The target is a response regulator receiver from Thermodesulfobacteriota, possibly one domain of a larger protein. The binder is an antibody Fv.

Target sequence: MNKSIRVLVVDDEDRFRENIVRILNDCGLEAEGAEDGEQALNLVKEYEFDVILLDMKMPGLSGEGTLRSMRSTGIDAEVVVLTGHASVSGALSMMELGAFDYLLKPASVSEMLRKVKLAGEKKRQRNKRSASRNMKSDMD

Starting design: VH: QVQLVQSGSELKKPGASVKVSCKASEYTFTNFLINWVKQAPGQGFEWMGWILLGVDMTTYAQGFTGRFVFSLDTSVSTAYLQISSLKAEDTATYYCANFEVPSFAYWGQGTTVTVSS VL: DVVMTQTPPSLPVNPGEPASISCRSSQSRPFKPRYKRLHWYLQKPGQSPQLLIYKTSKRFSGVPDRFSGSGSGTDFTLKISWVEAEDVGVYFCSQDGRSPRTFGGGTKLEIK

Here is the predicted structure of the unmutated complex.
């Protein structure tokens, strides 16, 4: 039985965040929101997520700061960056930090769903390869 | 501020159809969900599903996947609930609503559909 | 589906007295970060429902501080520290921690 893809939506705009969380849940994923980077970091320490939709510009801890902090603590969820036109260079930075992809705001819901599902599949395939490698090592 | 204004109450015979409208005052169409909710007389609320304005995307709750159709006309920011082959059990007040708490949590005034022979 | 059981169904209260309304979800548990997605609405006579409390305990803008929400697990409570005449109406809870969204049966608050 396949486990639903778990998604964290990190954005300081309440309407956008809650709308996307709702769409994802009604489409069979398990999603929750964080209103800023600090709340996101607290949630990923307590709960496992497969995919993070991460806004670039937020008050306080930025999207880039949030991603750096997640990677430094070993959080390996796939990240899809949400960016406006003014933040494209920041999005390229985050691709160098290993983000899965980015979306220009305002993104269509169907494009967002597609990228979230692709990111979730990448996370699952990485988990399978890690499990397979551990079994091979044990046999040696 | 968003307001959801619904069409007036309807009296129908079994087997007829009805189309309830829900006009939104806000014109931003991306990521704007219109939910439909049924309240039968003397009963609680039952979520029927939603339609996403701006794209052809709908979700129907189980029990509402047949005779119930959500549609929209983006040129006038209006969503529709159409119920075909009306039955007595369709007698209810139908609401459109936004559920994006806290910033966007509004209900229409309700439209009562009465199905009587 | 998550069943929301709301008590009491009717609540007559004298003005100035406290009121308390309970909402209990069935034993189905949502994805843990969504445990607190329980909201409270008031439908005043002749009006559309309006949001009072969202995500268990957060007060919606413009709602008096005499309204408060709390809860954990499956048990949630709406409290009114003192009831005023304008508080008359039907209160109901709603959850969206697990699809589909479901609602409590409502509590009719009346002035004695």

The site centres on a target helix running from about Asp14 to Cys27. On one side lie the strand Glu30 to Glu32 and the nearby Tyr47 and Phe49; on the other, a loop and helix spanning Pro106 to Leu113.

Binder residues carry H: for the heavy chain or L: for the light chain, and target residues have no prefix. Numbering runs sequentially along each chain rather than following an antibody scheme. Each candidate is made from, and compared with, the best design so far, called the incumbent. All structures and binding outcomes here are computed, not measured.

## Candidate 1

Could L:F31M give the binder a tighter hold on the target?

Result: No, the predicted hold is far looser. L:Phe31, in CDR-L1, rests against Arg6, Glu30 and Phe49. With methionine, no reliable binding arrangement emerges. A flexible chain probably cannot replace the broad, rigid ring on this patch. The starting design stays.

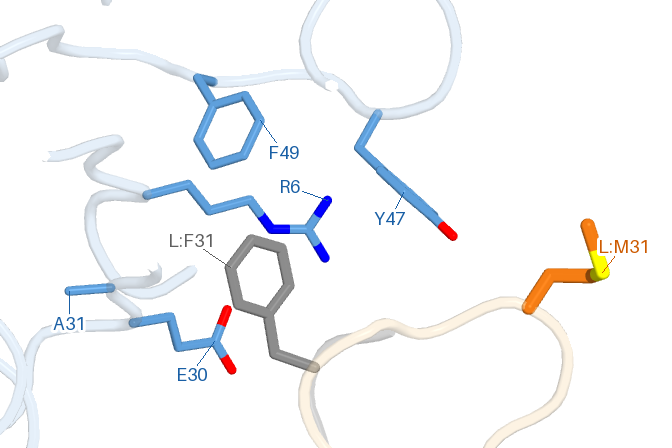
L:F31M laid onto the earlier pose near Arg6, Glu30 and Phe49, with the old side chain gray, the new one orange and target residues blue. In every panel, a dashed line is a polar contact in that particular model; the text counts only contacts that most of the models share.

## Candidate 2

Which direction does binding move with L:K32P?

Result: Nowhere; predicted binding stays about flat. L:Lys32 only grazes Tyr47, whereas proline sits against it. Proline pairs well with aromatic rings, but the closer contact brings no clear gain, and the replacement is not kept.

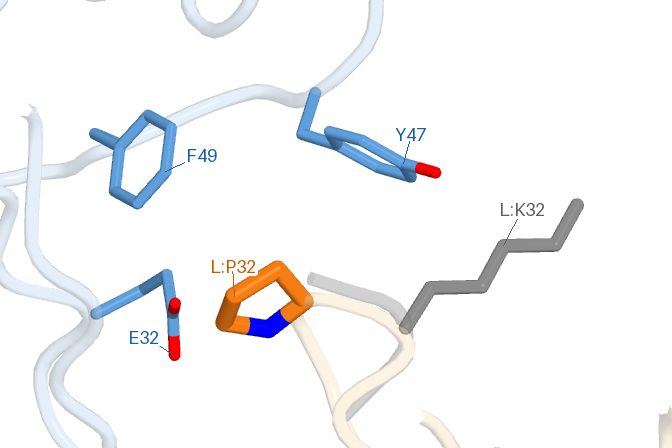
L:K32P beside Glu32, Tyr47 and Phe49.

## Candidate 3

How does the H:N31Y variant fare against the target compared with the incumbent?

Result: It fares better in the prediction. H:Asn31, in CDR-H1, offers a backbone hydrogen bond to Asn19. Tyrosine preserves that bond, nestles against Phe16, Ile20 and Val109, and hydrogen-bonds to the backbone of Ala107. Its ring and hydroxyl appear well matched to a hydrophobic pocket with a polar edge.

Elsewhere, H:Thr30 meets Pro106, while L:Arg34 comes close to the similarly charged Arg22. This candidate becomes the incumbent.

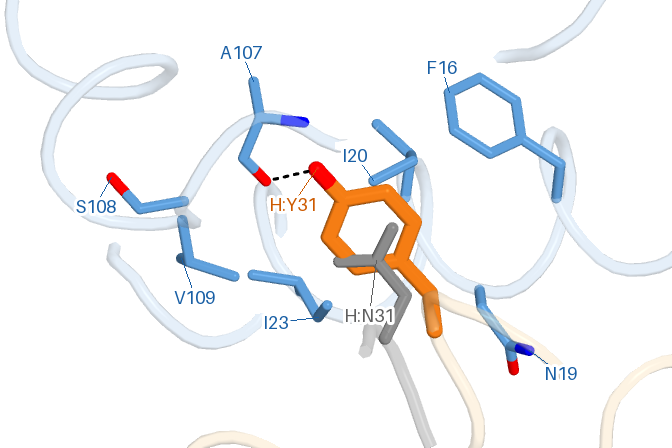
H:N31Y among Phe16, Asn19, Ile20, Ala107 and Val109.

## Candidate 4

True or false: relative to the incumbent, H:S103A would favor binding.

Result: False; modelled binding is essentially unaffected. H:Ser103, in CDR-H3, brushes Asp14, and alanine has no lasting target contact. The loop trades partners: H:Phe99 gains Asn19 and Arg22, H:Glu100 moves from Glu18 and Asn19 to Arg15, and H:Phe104 leaves Arg15. The hydroxyl seems dispensable, but the incumbent stands.

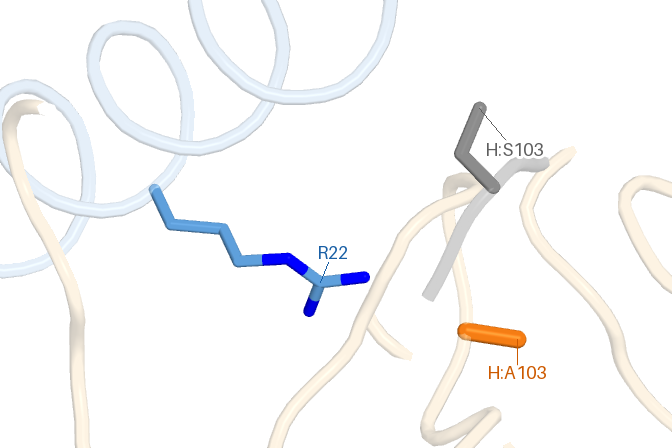
H:S103A with Arg22, the old binder laid onto the new pose.

## Candidate 5

L:D96T: keep or toss, binding-wise?

Result: Toss; predicted binding worsens sharply. In the incumbent, L:Asp96 of CDR-L3 lies against Arg22 and forms a salt bridge with it. The threonine variant has no dependable pose. Threonine is small and polar but uncharged, which suggests that the negative charge matters.

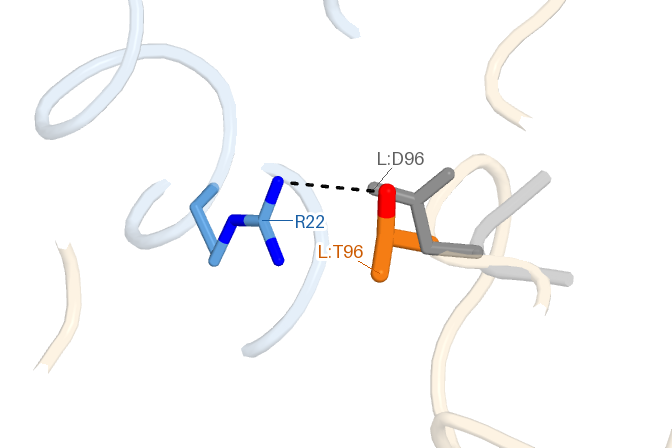
L:D96T beside Arg22.

## Candidate 6

Could L:D96P tighten the binder's hold?

Result: No, a much looser hold is predicted. Proline removes the carboxylate that pairs with Arg22, and the complex cannot be modelled with any certainty. Its ring may also distort the loop, although the threonine result suggests that losing aspartate is damaging enough.

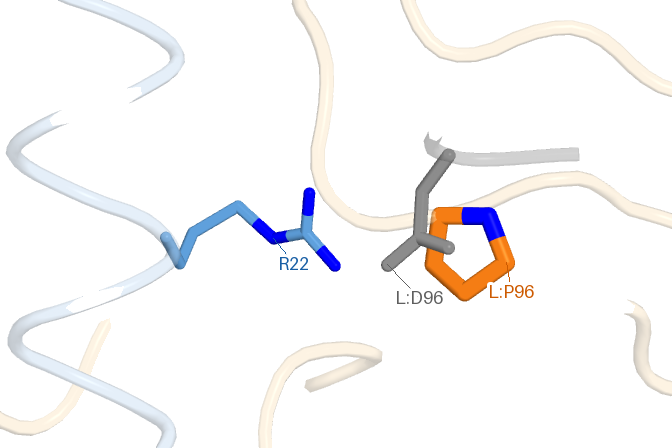
L:D96P laid onto the earlier pose, next to Arg22.

## Candidate 7

Which way does binding move with L:D96Q?

Result: Steeply downward, by prediction. Glutamine could in principle accept a hydrogen bond from Arg22, yet no settled pose replaces the salt-bridged one. A longer, neutral amide is apparently a poor substitute for aspartate.

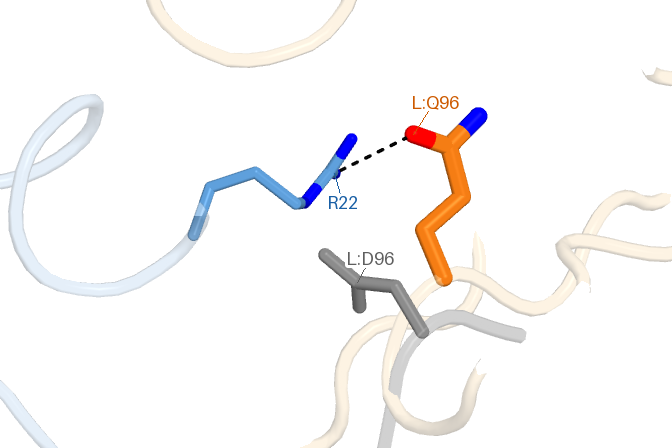
L:D96Q near Arg22.

## Candidate 8

How does a variant combining H:F29Y, H:L52I, H:V101H and L:R98Q fare against the incumbent?

Result: It is predicted to fare about equally. H:Val101 only skims Glu18, whereas histidine contacts Asp14 and Glu18 and hydrogen-bonds to Asp14, a reasonable match for these acids. In CDR-H2, H:Ile52 retains leucine's contact with Ile23 but loses Val109.

H:Tyr29 leans on Arg15 as phenylalanine does, and neither residue at L:98 engages the target steadily. L:Arg34 leaves Arg22 and meets Glu30. Gains and losses may cancel, but their separate effects are unknown. None of the four is adopted here.

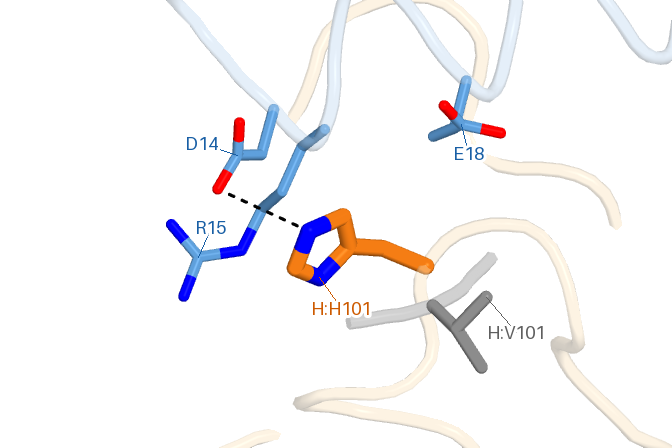
H:V101H with Asp14, Arg15 and Glu18.

## Candidate 9

True or false: L:D96L would favor binding relative to the incumbent.

Result: False; it is expected to disfavor binding strongly. Leucine branches like aspartate but cannot form the salt bridge to Arg22, and no credible pose results. Threonine, proline, glutamine and leucine differ widely in shape and polarity, so their shared lack of charge is the simplest explanation. L:Asp96 stays.

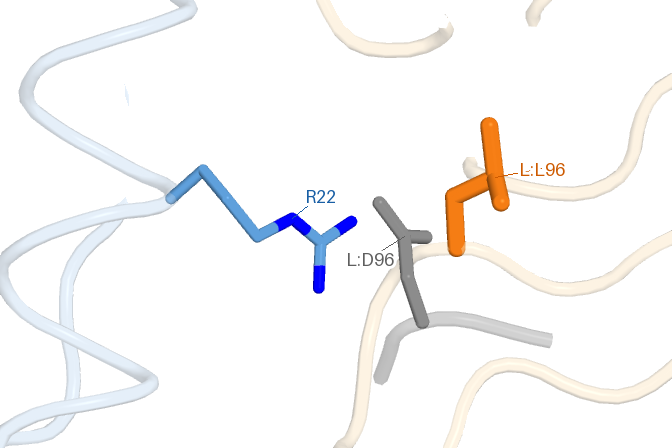
L:D96L next to Arg22.

## Candidate 10

For binding, is H:W50F one to keep or toss?

Result: Toss; computed binding is far worse. H:Trp50, in CDR-H2, covers Ile23 and Asp26 and hydrogen-bonds to Asp26. Phenylalanine leaves the binder without a well-defined pose. It has a smaller ring and lacks the indole NH, so lost surface, lost hydrogen bonding or both could be responsible.

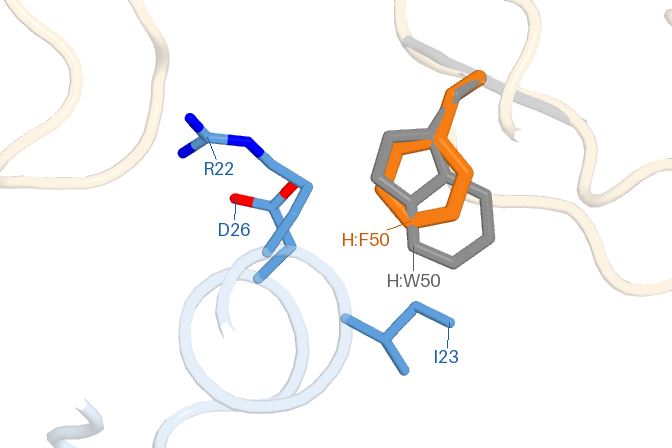
H:W50F laid onto the earlier pose by Arg22, Ile23 and Asp26.

## Candidate 11

Could H:F29Y on its own give a tighter hold?

Result: Yes, the modelled hold is tighter. H:Phe29, in CDR-H1, touches Arg15, while the tyrosine has no persistent target contact, so its own contacts do not explain the gain.

Elsewhere, the H:Leu33 backbone and H:Asn98 gain hydrogen bonds to Asn19, and L:Ser99 gains one to the backbone of Asn25. H:Thr30 loses Pro106, and L:Lys55 loses its salt bridge with Glu18. The benefit may come from a small reseating of the binder. H:F29Y is carried forward, although the combination containing it in candidate 8 shows no gain.

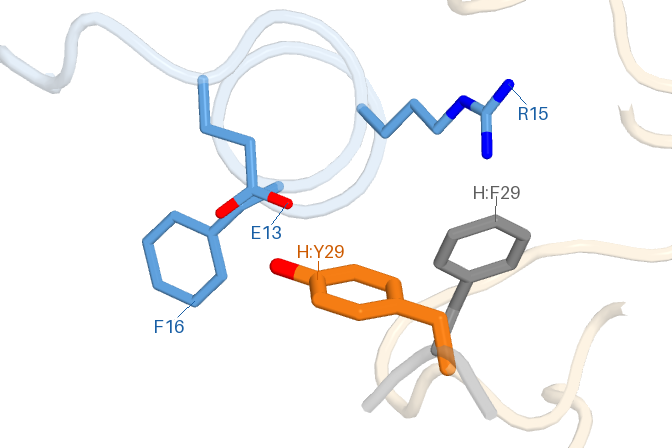
H:F29Y near Glu13, Arg15 and Phe16.

## Candidate 12

In which direction does H:V55D move binding?

Result: Upward, according to the prediction. H:Val55, in CDR-H2, makes no regular contact, while aspartate lightly touches Ser108, Val109 and Ser110. These residues lie at the start of a helix, where a negative charge is often favorable. That is a plausible reason, though such faint contacts cannot establish it. H:V55D joins the incumbent.

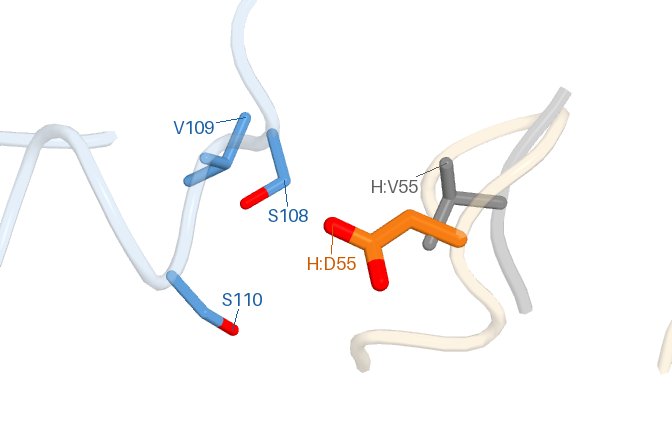
H:V55D beside Ser108, Val109 and Ser110.

## Candidate 13

How does the variant with H:Y31V, H:L33Y, H:L52G and H:V101I compare with the incumbent?

Result: It fares far worse in the model. H:Tyr31 contacts Phe16, Ile20, Pro106, Val109 and Met112 and hydrogen-bonds to Asn19 and Ala107; valine merely grazes Arg15. Glycine at H:52 gives up Val109, while H:Tyr33 keeps leucine's contact with Ile23. H:Ile101 exchanges valine's faint contacts with Asp14 and Glu18 for a backbone hydrogen bond to Arg22.

The binder shifts, and its new contacts come with the loss of the L:Arg34 salt bridge to Glu32 and the L:Ser99 hydrogen bond to Asp26. Emptying the tyrosine pocket is a likely contributor, but no single replacement can be blamed. All four are dropped.

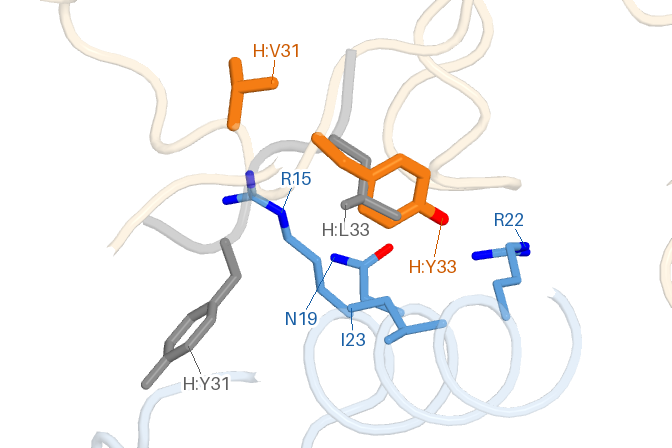
H:Y31V and H:L33Y with Arg15, Asn19, Arg22 and Ile23, the old binder laid onto the new pose.

## Candidate 14

True or false: L:K55R would improve on the incumbent's binding.

Result: False; predicted binding is about the same. L:Lys55, in CDR-L2, forms a salt bridge with Glu18 in the incumbent, and arginine reaches both Glu18 and Glu32. H:Tyr29 gains a hydrogen bond to Arg15, L:Arg37 moves away from Arg22, and H:Trp47 loses Asp26. Either positive side chain seems to suit this acidic patch, and lysine stays.

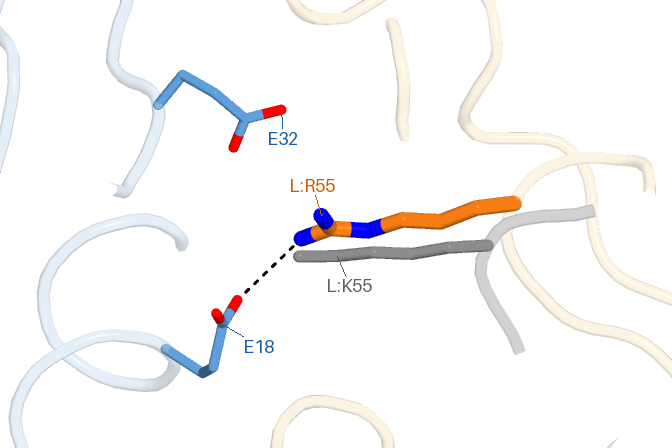
L:K55R with Glu18 and Glu32.

## Candidate 15

H:Y106W: keep or toss, as far as binding goes?

Result: Either; computed binding hardly changes. Neither aromatic residue at this CDR-H3 position has a stable contact with the target, so the larger ring probably has little to offer. H:Met57 picks up Ile23 without clear benefit, and the incumbent keeps tyrosine.

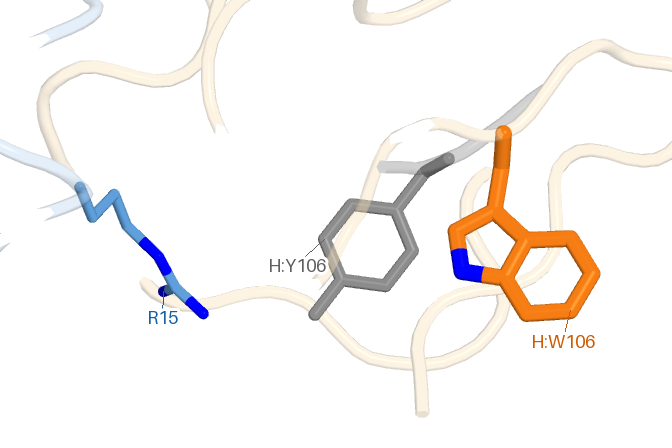
H:Y106W with Arg15.

## Candidate 16

Could H:M57F, H:V101H, L:K32P and L:P33N together give a tighter hold?

Result: Yes, a tighter hold is predicted. H:Met57 touches Val109, while phenylalanine spreads across Cys27, Val109 and Leu113, a hydrophobic surface suited to its ring. Where H:Val101 skims Asp14 and Glu18, histidine lies against both and against Arg15. It hydrogen-bonds to Glu18 and, through its backbone, to Asn19. Neighbouring H:Pro102 also meets Arg15.

L:Pro32 adds Leu43 to lysine's contact with Tyr47, whereas L:Asn33 gives up proline's contacts with Glu32 and Tyr47. Earlier, L:K32P is neutral alone and H:V101H belongs to a neutral group. That makes H:M57F a tempting explanation, but the background differs and no variant isolates it. All four are kept.

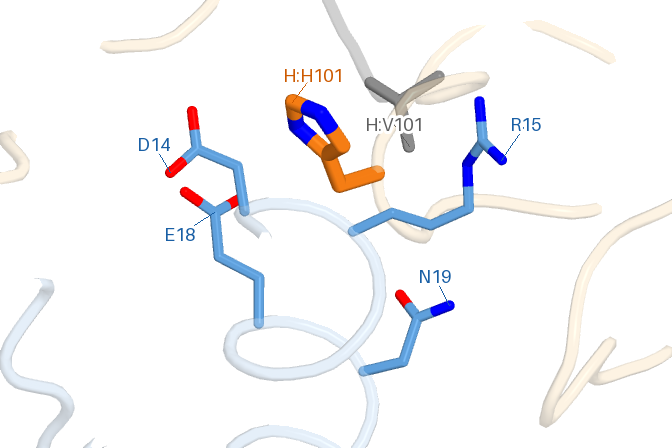
H:V101H with Asp14, Arg15, Glu18 and Asn19, the old binder laid onto the new pose.

## What the target wants

Candidate 16 is the best design overall, with a well-defined modelled interface and far better predicted binding than the start. It carries H:F29Y, H:N31Y, H:V55D, H:M57F, H:V101H, L:K32P and L:P33N.

Final design: VH: QVQLVQSGSELKKPGASVKVSCKASEYTYTYFLINWVKQAPGQGFEWMGWILLGDDFTTYAQGFTGRFVFSLDTSVSTAYLQISSLKAEDTATYYCANFEHPSFAYWGQGTTVTVSS VL: DVVMTQTPPSLPVNPGEPASISCRSSQSRPFPNRYKRLHWYLQKPGQSPQLLIYKTSKRFSGVPDRFSGSGSGTDFTLKISWVEAEDVGVYFCSQDGRSPRTFGGGTKLEIK

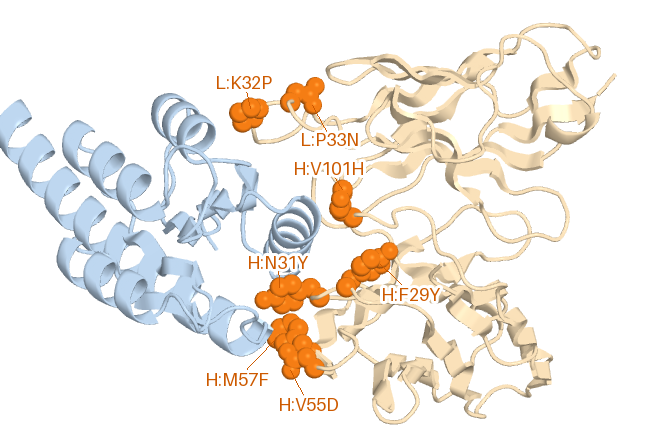
The whole final complex, with the target pale blue, the binder pale orange and side chains that differ from the start as orange spheres.

The predictions favor three aromatic anchors: tyrosine at H:31 in the pocket of Phe16, Ile20 and Val109; tryptophan at H:50 over Ile23 and Asp26; and phenylalanine at L:31 by Glu30 and Phe49. They also favor a negative side chain opposite Arg22, supplied by L:Asp96, and accept either lysine or arginine at L:55 facing Glu18.

Around this core, tyrosine at H:29 and aspartate at H:55 each improve predicted binding, for less certain reasons. Phenylalanine at H:57 against Cys27, Val109 and Leu113, and histidine at H:101 by Asp14 and Glu18, are supported only as part of a group. The single replacements tried at L:32, H:103 and H:106 matter little.

The predictions argue against removing the charge at L:96, shrinking H:Trp50, trading the L:Phe31 ring for a flexible chain, or making combined changes that strip bulk from H:31 and H:52.